# Design review: a minibinder against a Phytophthora gag domain protein

The target is a retrotransposon gag domain-containing protein from Phytophthora, or possibly one domain of it: MTSKTFQAGTTVFTYKPYVNASALEDFNEKASLSTRIRWLEKFQSMAVQGGWSDKMHIYEMRLKLPSSARDWRYNLDEDVRHSWKRFLKAFQEKYCKARTS

The starting design is a minibinder of 89 residues: PLSPKQRRRLRLLARLGAMAKAVAKQNSAVSYRYNLMANLNMAEIMSLIQSDDDEVVDFFDIFGDDSNEDDSDAFILIIRFLDKRMARQ

Predicted starting complex, target first:
């Protein structure tokens, strides 16, 4: 159910499931592969719990990225940056696959 | 005169302001932050639409299209964002 409406009377303004985004630490690109994969799983679980839209995924992910990963994100094509599906694929390819270093 | 990007930001702010006013009209006990959004003055509006701060740029880049499908999410985020800015006075 998309919660676009405001609430009547003394009821709170817009219903959204509460999620404490601060419960997830910032992404550490220098962590082990397994740690980076697990981090993404925690992020996605948090997003499911909160009923996040695609744009909310993109915004909240950006808040968790360190400066080098933010720079990487800015170098992506605009249509990739603004699509959670495409961004997620790019993020997994960059950070959630085995590398030789 | 406002740039096309600044006009897009202003349109989003107008929609979010209207949402805040509707909530405040129905709930007199709404938080200070909701009333702040409902009553943004011109200086505050200009500060947001002219800002080059990365967080502001990202917010409007993601939510600043003319689609209103995600306005409830944008509203929650702009309230949190304004709270941070006001706390730094």
């Amino acid at each position: 159910m998309t919660s676009k409406t405001f609430q009547a009377g003394t009821t709170v303004f817009t219903y959204k499931p509460y999620v404490n985004a601060s419960a997830l630490e910032d992404f550490n690109e220098k962590a082990s592969l397994s740690t980076r994969i697990r981090w993404l799983e925690k992020f996605q679980s948090m997003a499911v719990q909160g009923g996040w839209s695609d744009k909310m995924h993109i915004y909240e992910m950006r808040l968790k990225l360190p400066s080098s990963a933010r720079d990487w994100r800015y170098n992506l094509d605009e249509d990739v940056r603004h699509s959670w599906k495409r961004f997620l694929k790019a993020f997994q390819e960059k950070y959630c696959k085995a590398r030789t270093s | 005169p406002l740039s096309p990007k600044q006009r897009r930001r202003l349109r989003l702010l107008a929609r979010l302001g209207a949402m805040a006013k509707a909530v405040a009209k129905q709930n007199s006990a709404v938080s200070y932050r909701y009333n702040l959004m409902a009553n943004l003055n011109m200086a505050e509006i200009m500060s947001l639409i002219q800002s080059d701060d990365d967080e502001v740029v990202d917010f409007f880049d993601i939510f600043g299209d003319d689609s209103n499908e995600d306005d409830s999410d944008a509203f929650i985020l702009i309230i949190r964002f304004l709270d941070k800015r006001m706390a730094r006075q």

The site centers on a helical stretch of the target, where M56, I58 and Y59 lie among the charged K55, E60 and R62. Target R70, R73, Y74, R81 and H82 form a largely basic flank. Binder helices 4 and 5 and their connecting loop cover this surface, while helix 1 meets the target's N-terminal segment.

All structures and effects on binding here come from a structure prediction model, so they are presumably sensible estimates, but none has been measured.

## Helix 4 and the basic flank

The first variant, D54E, is expected to make no real difference. Binder D54, on helix 4, only grazes target R62 and Y74, whereas the longer glutamate rests against both and forms salt bridges with target R62 and R70. Binder I76 meanwhile loses contact with target K16, which may offset the gain. The starting design stays.

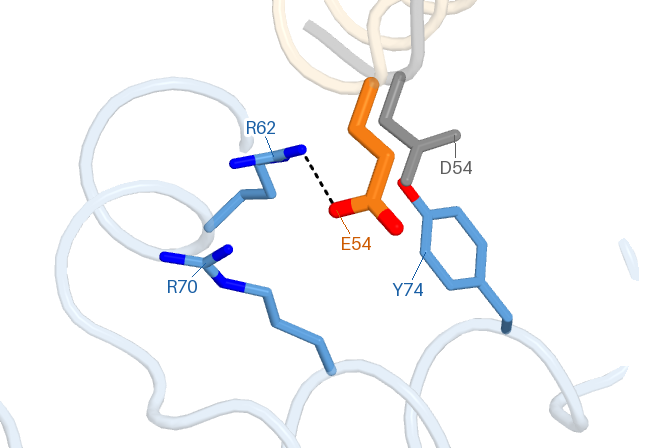
D54E beside target R62, R70 and Y74, with the old side chain gray, the new one orange and target residues blue. Only one of the repeated predictions is pictured each time, with dashes for its possible hydrogen bonds; the discussion ignores those that don't recur across predictions.

For D54H, the predicted effect is negative. The variant cannot be placed reliably on the target, so the histidine's contacts are unknown. Even a loosely engaged aspartate may supply useful negative charge near target R62.

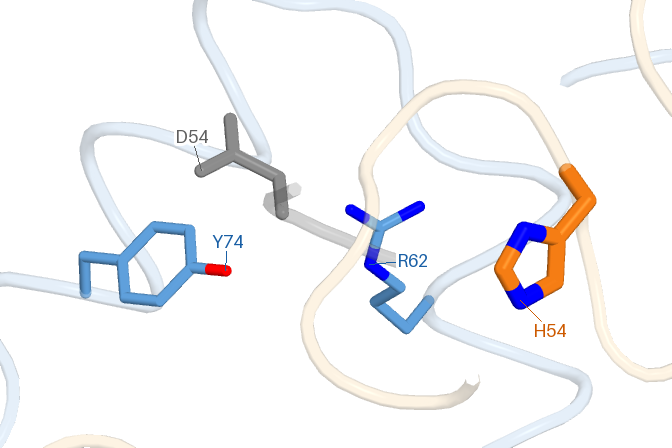
D54H laid onto the earlier design's pose, with target R62 and Y74.

V30L/D54E is expected to help and becomes the best design so far. Binder E54 pairs with target R70, and binder F63 gains contact with target M56, although binder D58 loses its salt bridge to target R73. Neither valine nor leucine at position 30, on helix 2, touches the target consistently here. Since D54E alone is neutral, the leucine seems to matter, by itself or with the glutamate, perhaps through packing within the binder.

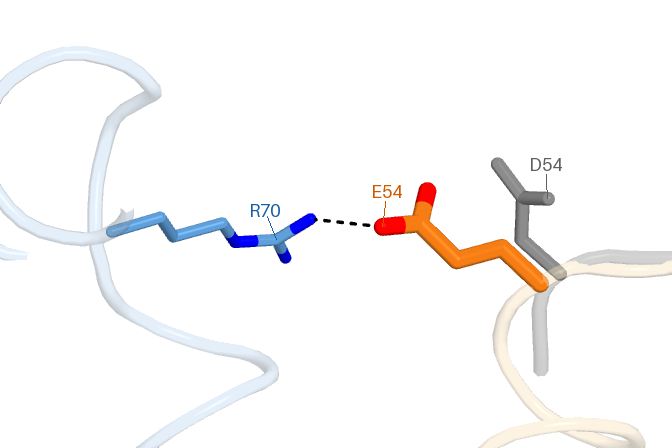
D54E and target R70, with the old binder laid onto the new pose.

## Helices 4 and 5 across the site

L77V has a positive predicted effect and is carried forward. On helix 5, valine lies against target M56 and Y59 just as leucine does. Elsewhere, binder L30 now reaches target Y15, and binder D58 and D61 gain salt bridges to target R73 and R81, respectively. The smaller side chain may let the binder settle more comfortably across the site.

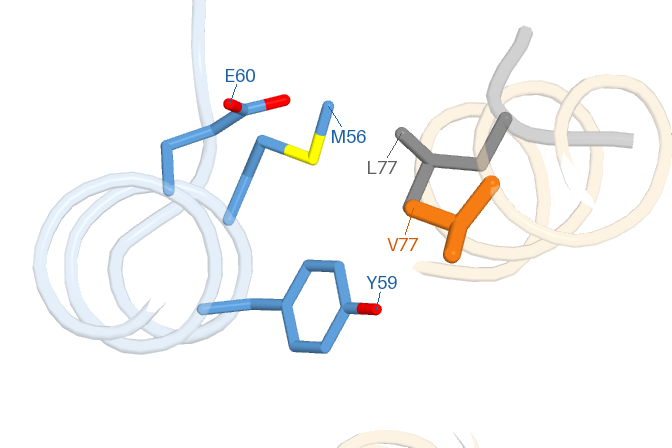
L77V with target M56, Y59 and E60.

E54F is expected to hurt badly. In the best design so far, the glutamate pairs with both target R62 and R70, while the phenylalanine variant has no dependable placement. As with histidine, the likely problem is a ring taking the place of an acid beside the arginines.

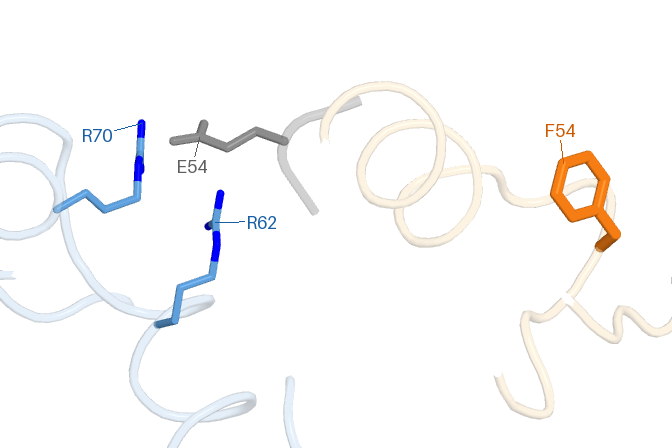
E54F overlaid on the earlier design's pose, beside target R62 and R70.

The predicted effect of D61S is negative. Binder D61, on helix 4, makes a salt bridge to target R81 and a hydrogen bond to target H82. Serine keeps neither, and the pairing of binder D58 with target R73 also goes. A short, neutral side chain seems unable to hold this edge of the site.

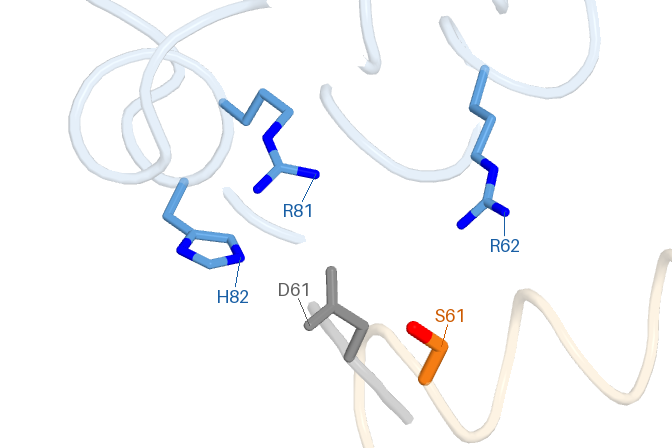
D61S with target R62, R81 and H82.

I62V, also on helix 4, is expected to hurt. Isoleucine sits against target K55, I58 and Y59, whereas valine gives up I58 and touches target R62 instead. Nearby salt bridges rearrange: target R62 loses binder E54 and gains binder D61, while target R73 loses binder D58. Isoleucine's extra carbon may fill the patch and keep the neighboring charges aligned.

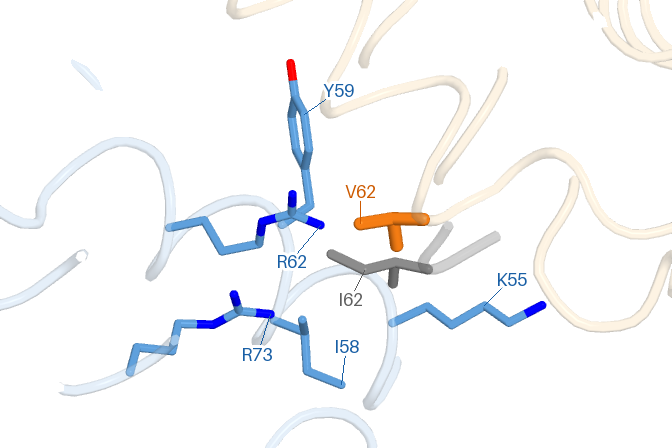
I62V among target K55, I58, Y59, R62 and R73.

## The connecting loop and its neighboring helices

With D70Q, the predicted effect is negative. The aspartate, in the loop between helices 4 and 5, hydrogen-bonds to target S53 and forms a salt bridge with target K55. Glutamine stays against both but trades the salt bridge for a hydrogen bond to the K55 backbone. These contacts alone do not establish why the variant fares worse.

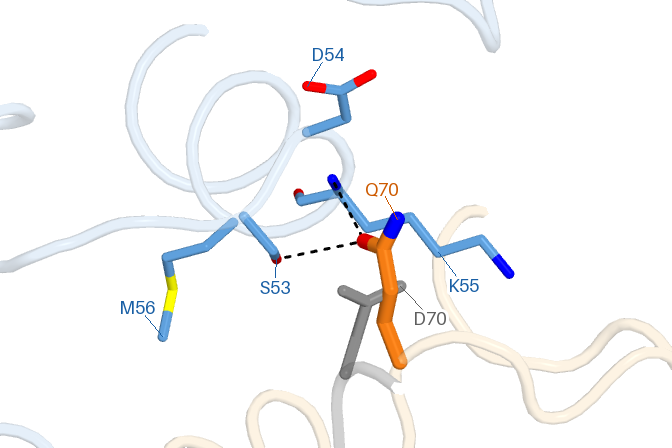
Binder mutation D70Q beside target S53, D54, K55 and M56.

E55L/D58W is expected to hurt severely. Before these helix 4 mutations, binder E55 touches target L63 and makes a backbone hydrogen bond with target Y59, while binder D58 pairs with target R62 and R73. Afterward, no trustworthy binding arrangement emerges. Replacing two acids with hydrophobic groups probably suits this basic surface poorly, but neither mutation can be singled out.

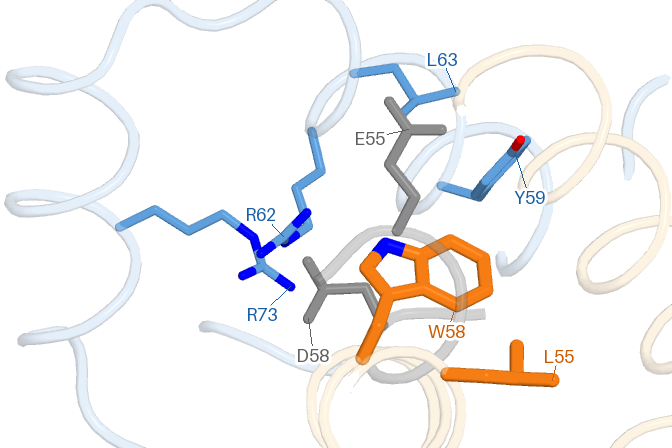
E55L/D58W with target Y59, R62, L63 and R73.

Back in the loop, D70G is expected to help, and it joins the best design so far. Glycine gives up the aspartate's bonds to target S53 and K55 and only brushes S53, while binder E69 gains a backbone hydrogen bond with target K55. Both glycine and glutamine lose the salt bridge, so that loss cannot explain their opposite outcomes. Glycine may free the loop to adopt a better-fitting shape.

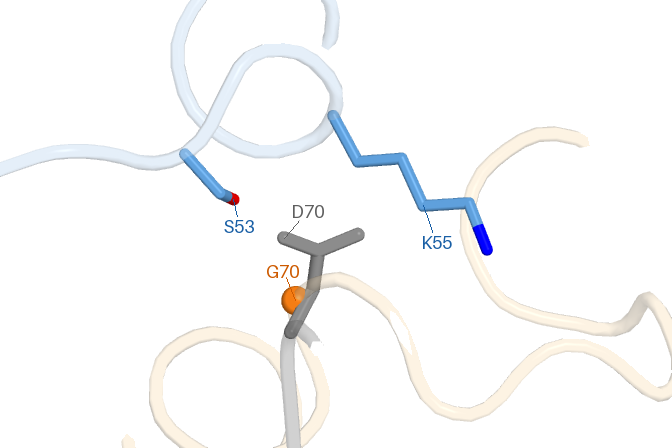
D70G with target S53 and K55.

I62F/S72Y has a strongly negative predicted effect. Binder I62 fits against target K55, I58 and Y59, and binder S72, on helix 5, touches target F13. With aromatic rings at both positions, the binder's placement becomes uncertain. Crowding is a plausible cause, at either position or both.

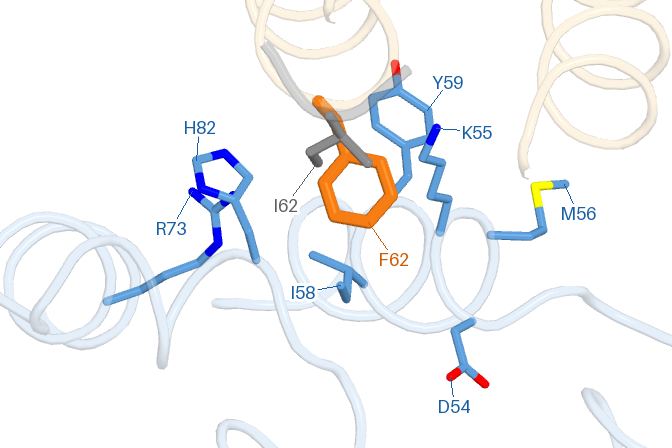
I62F laid onto the earlier design's pose, with target D54, K55, M56, I58, Y59, R73 and H82.

## Helices 1 and 5

F81I is expected to leave binding much as it is, and is not kept. Either side chain at this helix 5 position only skims target Y59. Binder Y34 loses its contact with target F13 at no apparent cost.

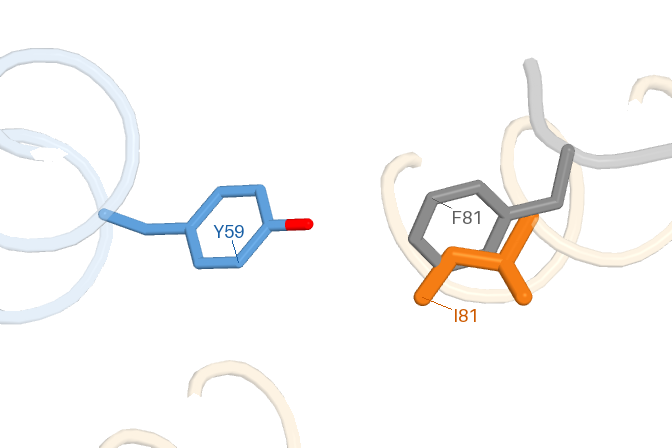
F81I beside target Y59.

For A22L, on helix 1, the predicted effect is neutral, so alanine stays. Leucine makes the same marginal contact with target A8, and its added bulk finds no further target surface to cover.

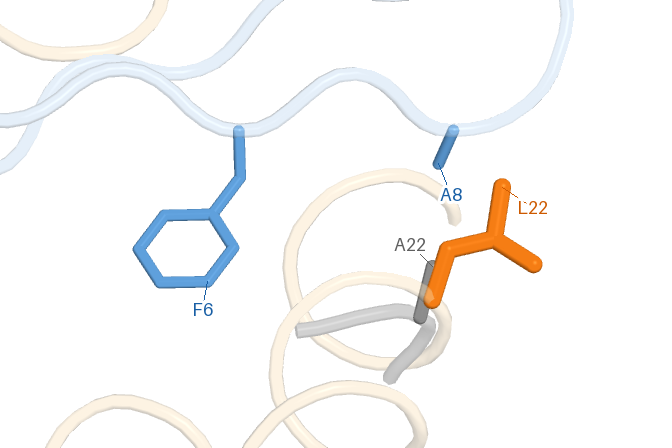
A22L with target F6 and A8.

The predicted effect of F75L is positive, and the mutation is carried forward. The phenylalanine on helix 5 leans on target F13, while leucine has no lasting target contact. Binder Y34 also leaves target F13, and binder S67 in the loop gains a hydrogen bond to target K55. Removing the ring may let the helix and loop sit better, though the contacts explain this only in part.

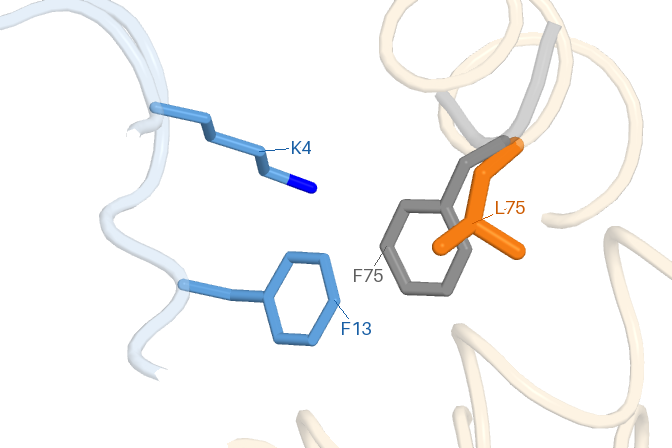
F75L with target K4 and F13.

A14L is expected neither to help nor to hurt, and is left out. This helix 1 position has no steady hold on the target with either residue. A new contact between binder V23 and target Y15 brings no evident benefit.

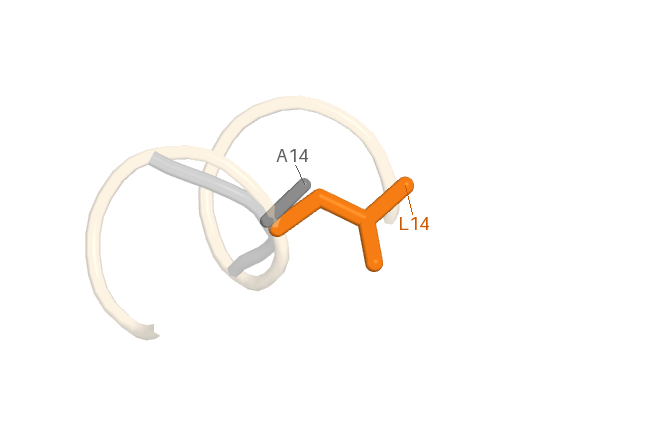
A14L, with no target residue close enough to draw.

V77P is expected to hurt a great deal. Proline still touches target M56 and Y59, but binder D73 loses its salt bridge to target K16, and binder E55 loses its backbone hydrogen bond with target Y59. New contacts with target F6 and A8 do not compensate. Proline lacks the backbone NH needed for helical hydrogen bonding, so it probably distorts helix 5.

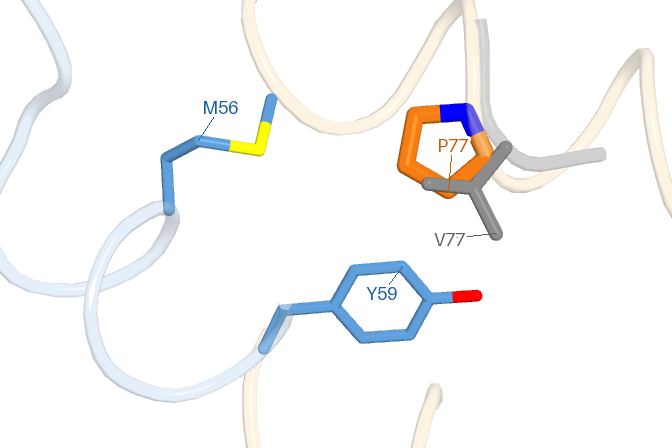
V77P with target M56 and Y59.

## The rim of the interface and beyond

For E54W/L75W, the predicted effect is sharply negative. Binder E54 pairs with target R62 and R70 and hydrogen-bonds to target Y74, while binder L75 has no regular partner on the target. The double mutant yields no reliable complex. Losing the acid at 54 fits the histidine and phenylalanine results, but bulk at 75 could also contribute.

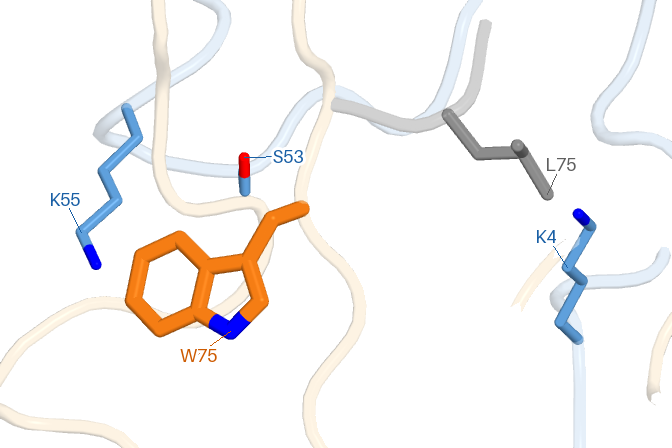
L75W overlaid on the earlier design's pose, with target K4, S53 and K55.

M42R/V57A has essentially no predicted effect and is not adopted. Neither position, on helices 3 and 4 respectively, engages the target consistently before or after. The hydrogen bond between binder E55 and target Y59 simply shifts from backbone to side chain.

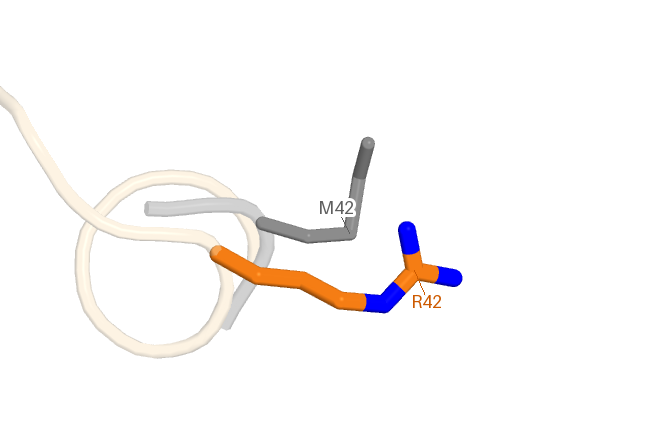
M42R, with no target residue near enough to show.

S28P is expected to change little, and the best design so far stands. Neither serine nor proline at this helix 2 position makes a stable target contact. Proline may be easier to accommodate here than at 77, which lies on the central patch.

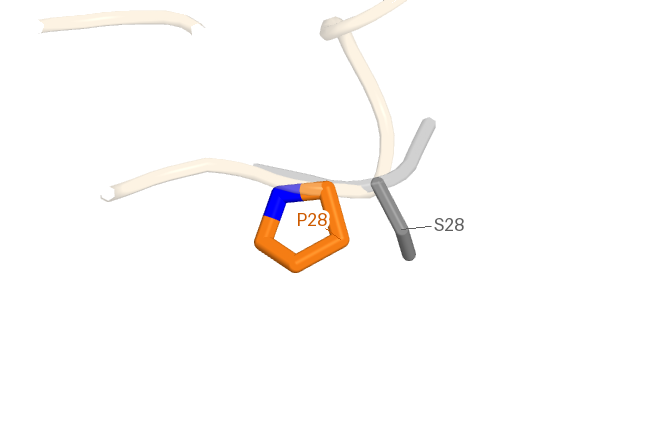
S28P, with no target residue within drawing range.

## The whole interface

The best design overall carries V30L/D54E/D70G/F75L/L77V, and its predicted advantage over the start is large, with a confidently modelled interface.

Its sequence is: PLSPKQRRRLRLLARLGAMAKAVAKQNSALSYRYNLMANLNMAEIMSLIQSDDEEVVDFFDIFGDDSNEGDSDALIVIIRFLDKRMARQ

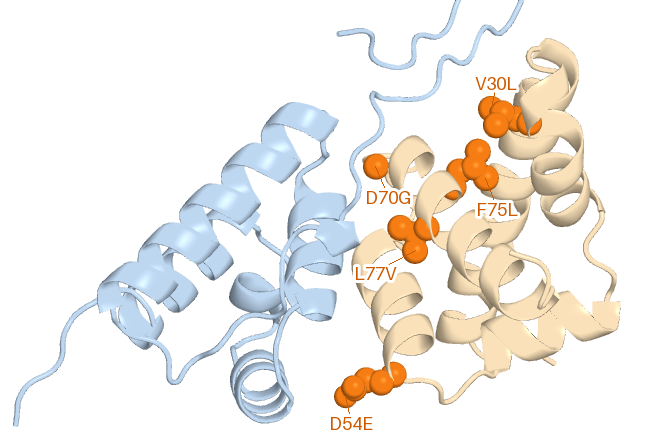
The final complex, with the target pale blue, the binder pale orange and side chains that differ from the start as orange spheres.

## What this target wants from a binder

The predictions favor an acidic face on helix 4. Binder E54 meets target R62 and R70, binder D58 meets target R62 and R73, and binder D61 meets target R81 and H82. Single mutations support an acid at 61 and at 54, where aspartate and glutamate do about equally well. The case for D58 rests on its contacts and one double mutant.

At the center, they favor closely fitted hydrophobic side chains against target M56, I58 and Y59: isoleucine over valine at binder position 62, and valine over leucine at 77. Binder F59 and F63 complete this patch, and binder D73 and R80 pair with target K16 and E60 beside it, although these four positions are untested.

Toward the edges, the predictions prefer glycine at binder position 70, leucine over phenylalanine at 75 and probably leucine at 30, with binder D65, S67 and E69 engaging target K55 from the loop. They disfavor rings at binder position 54, serine at 61, glutamine at 70, proline at 77, and the bulky pairs E55L/D58W and I62F/S72Y.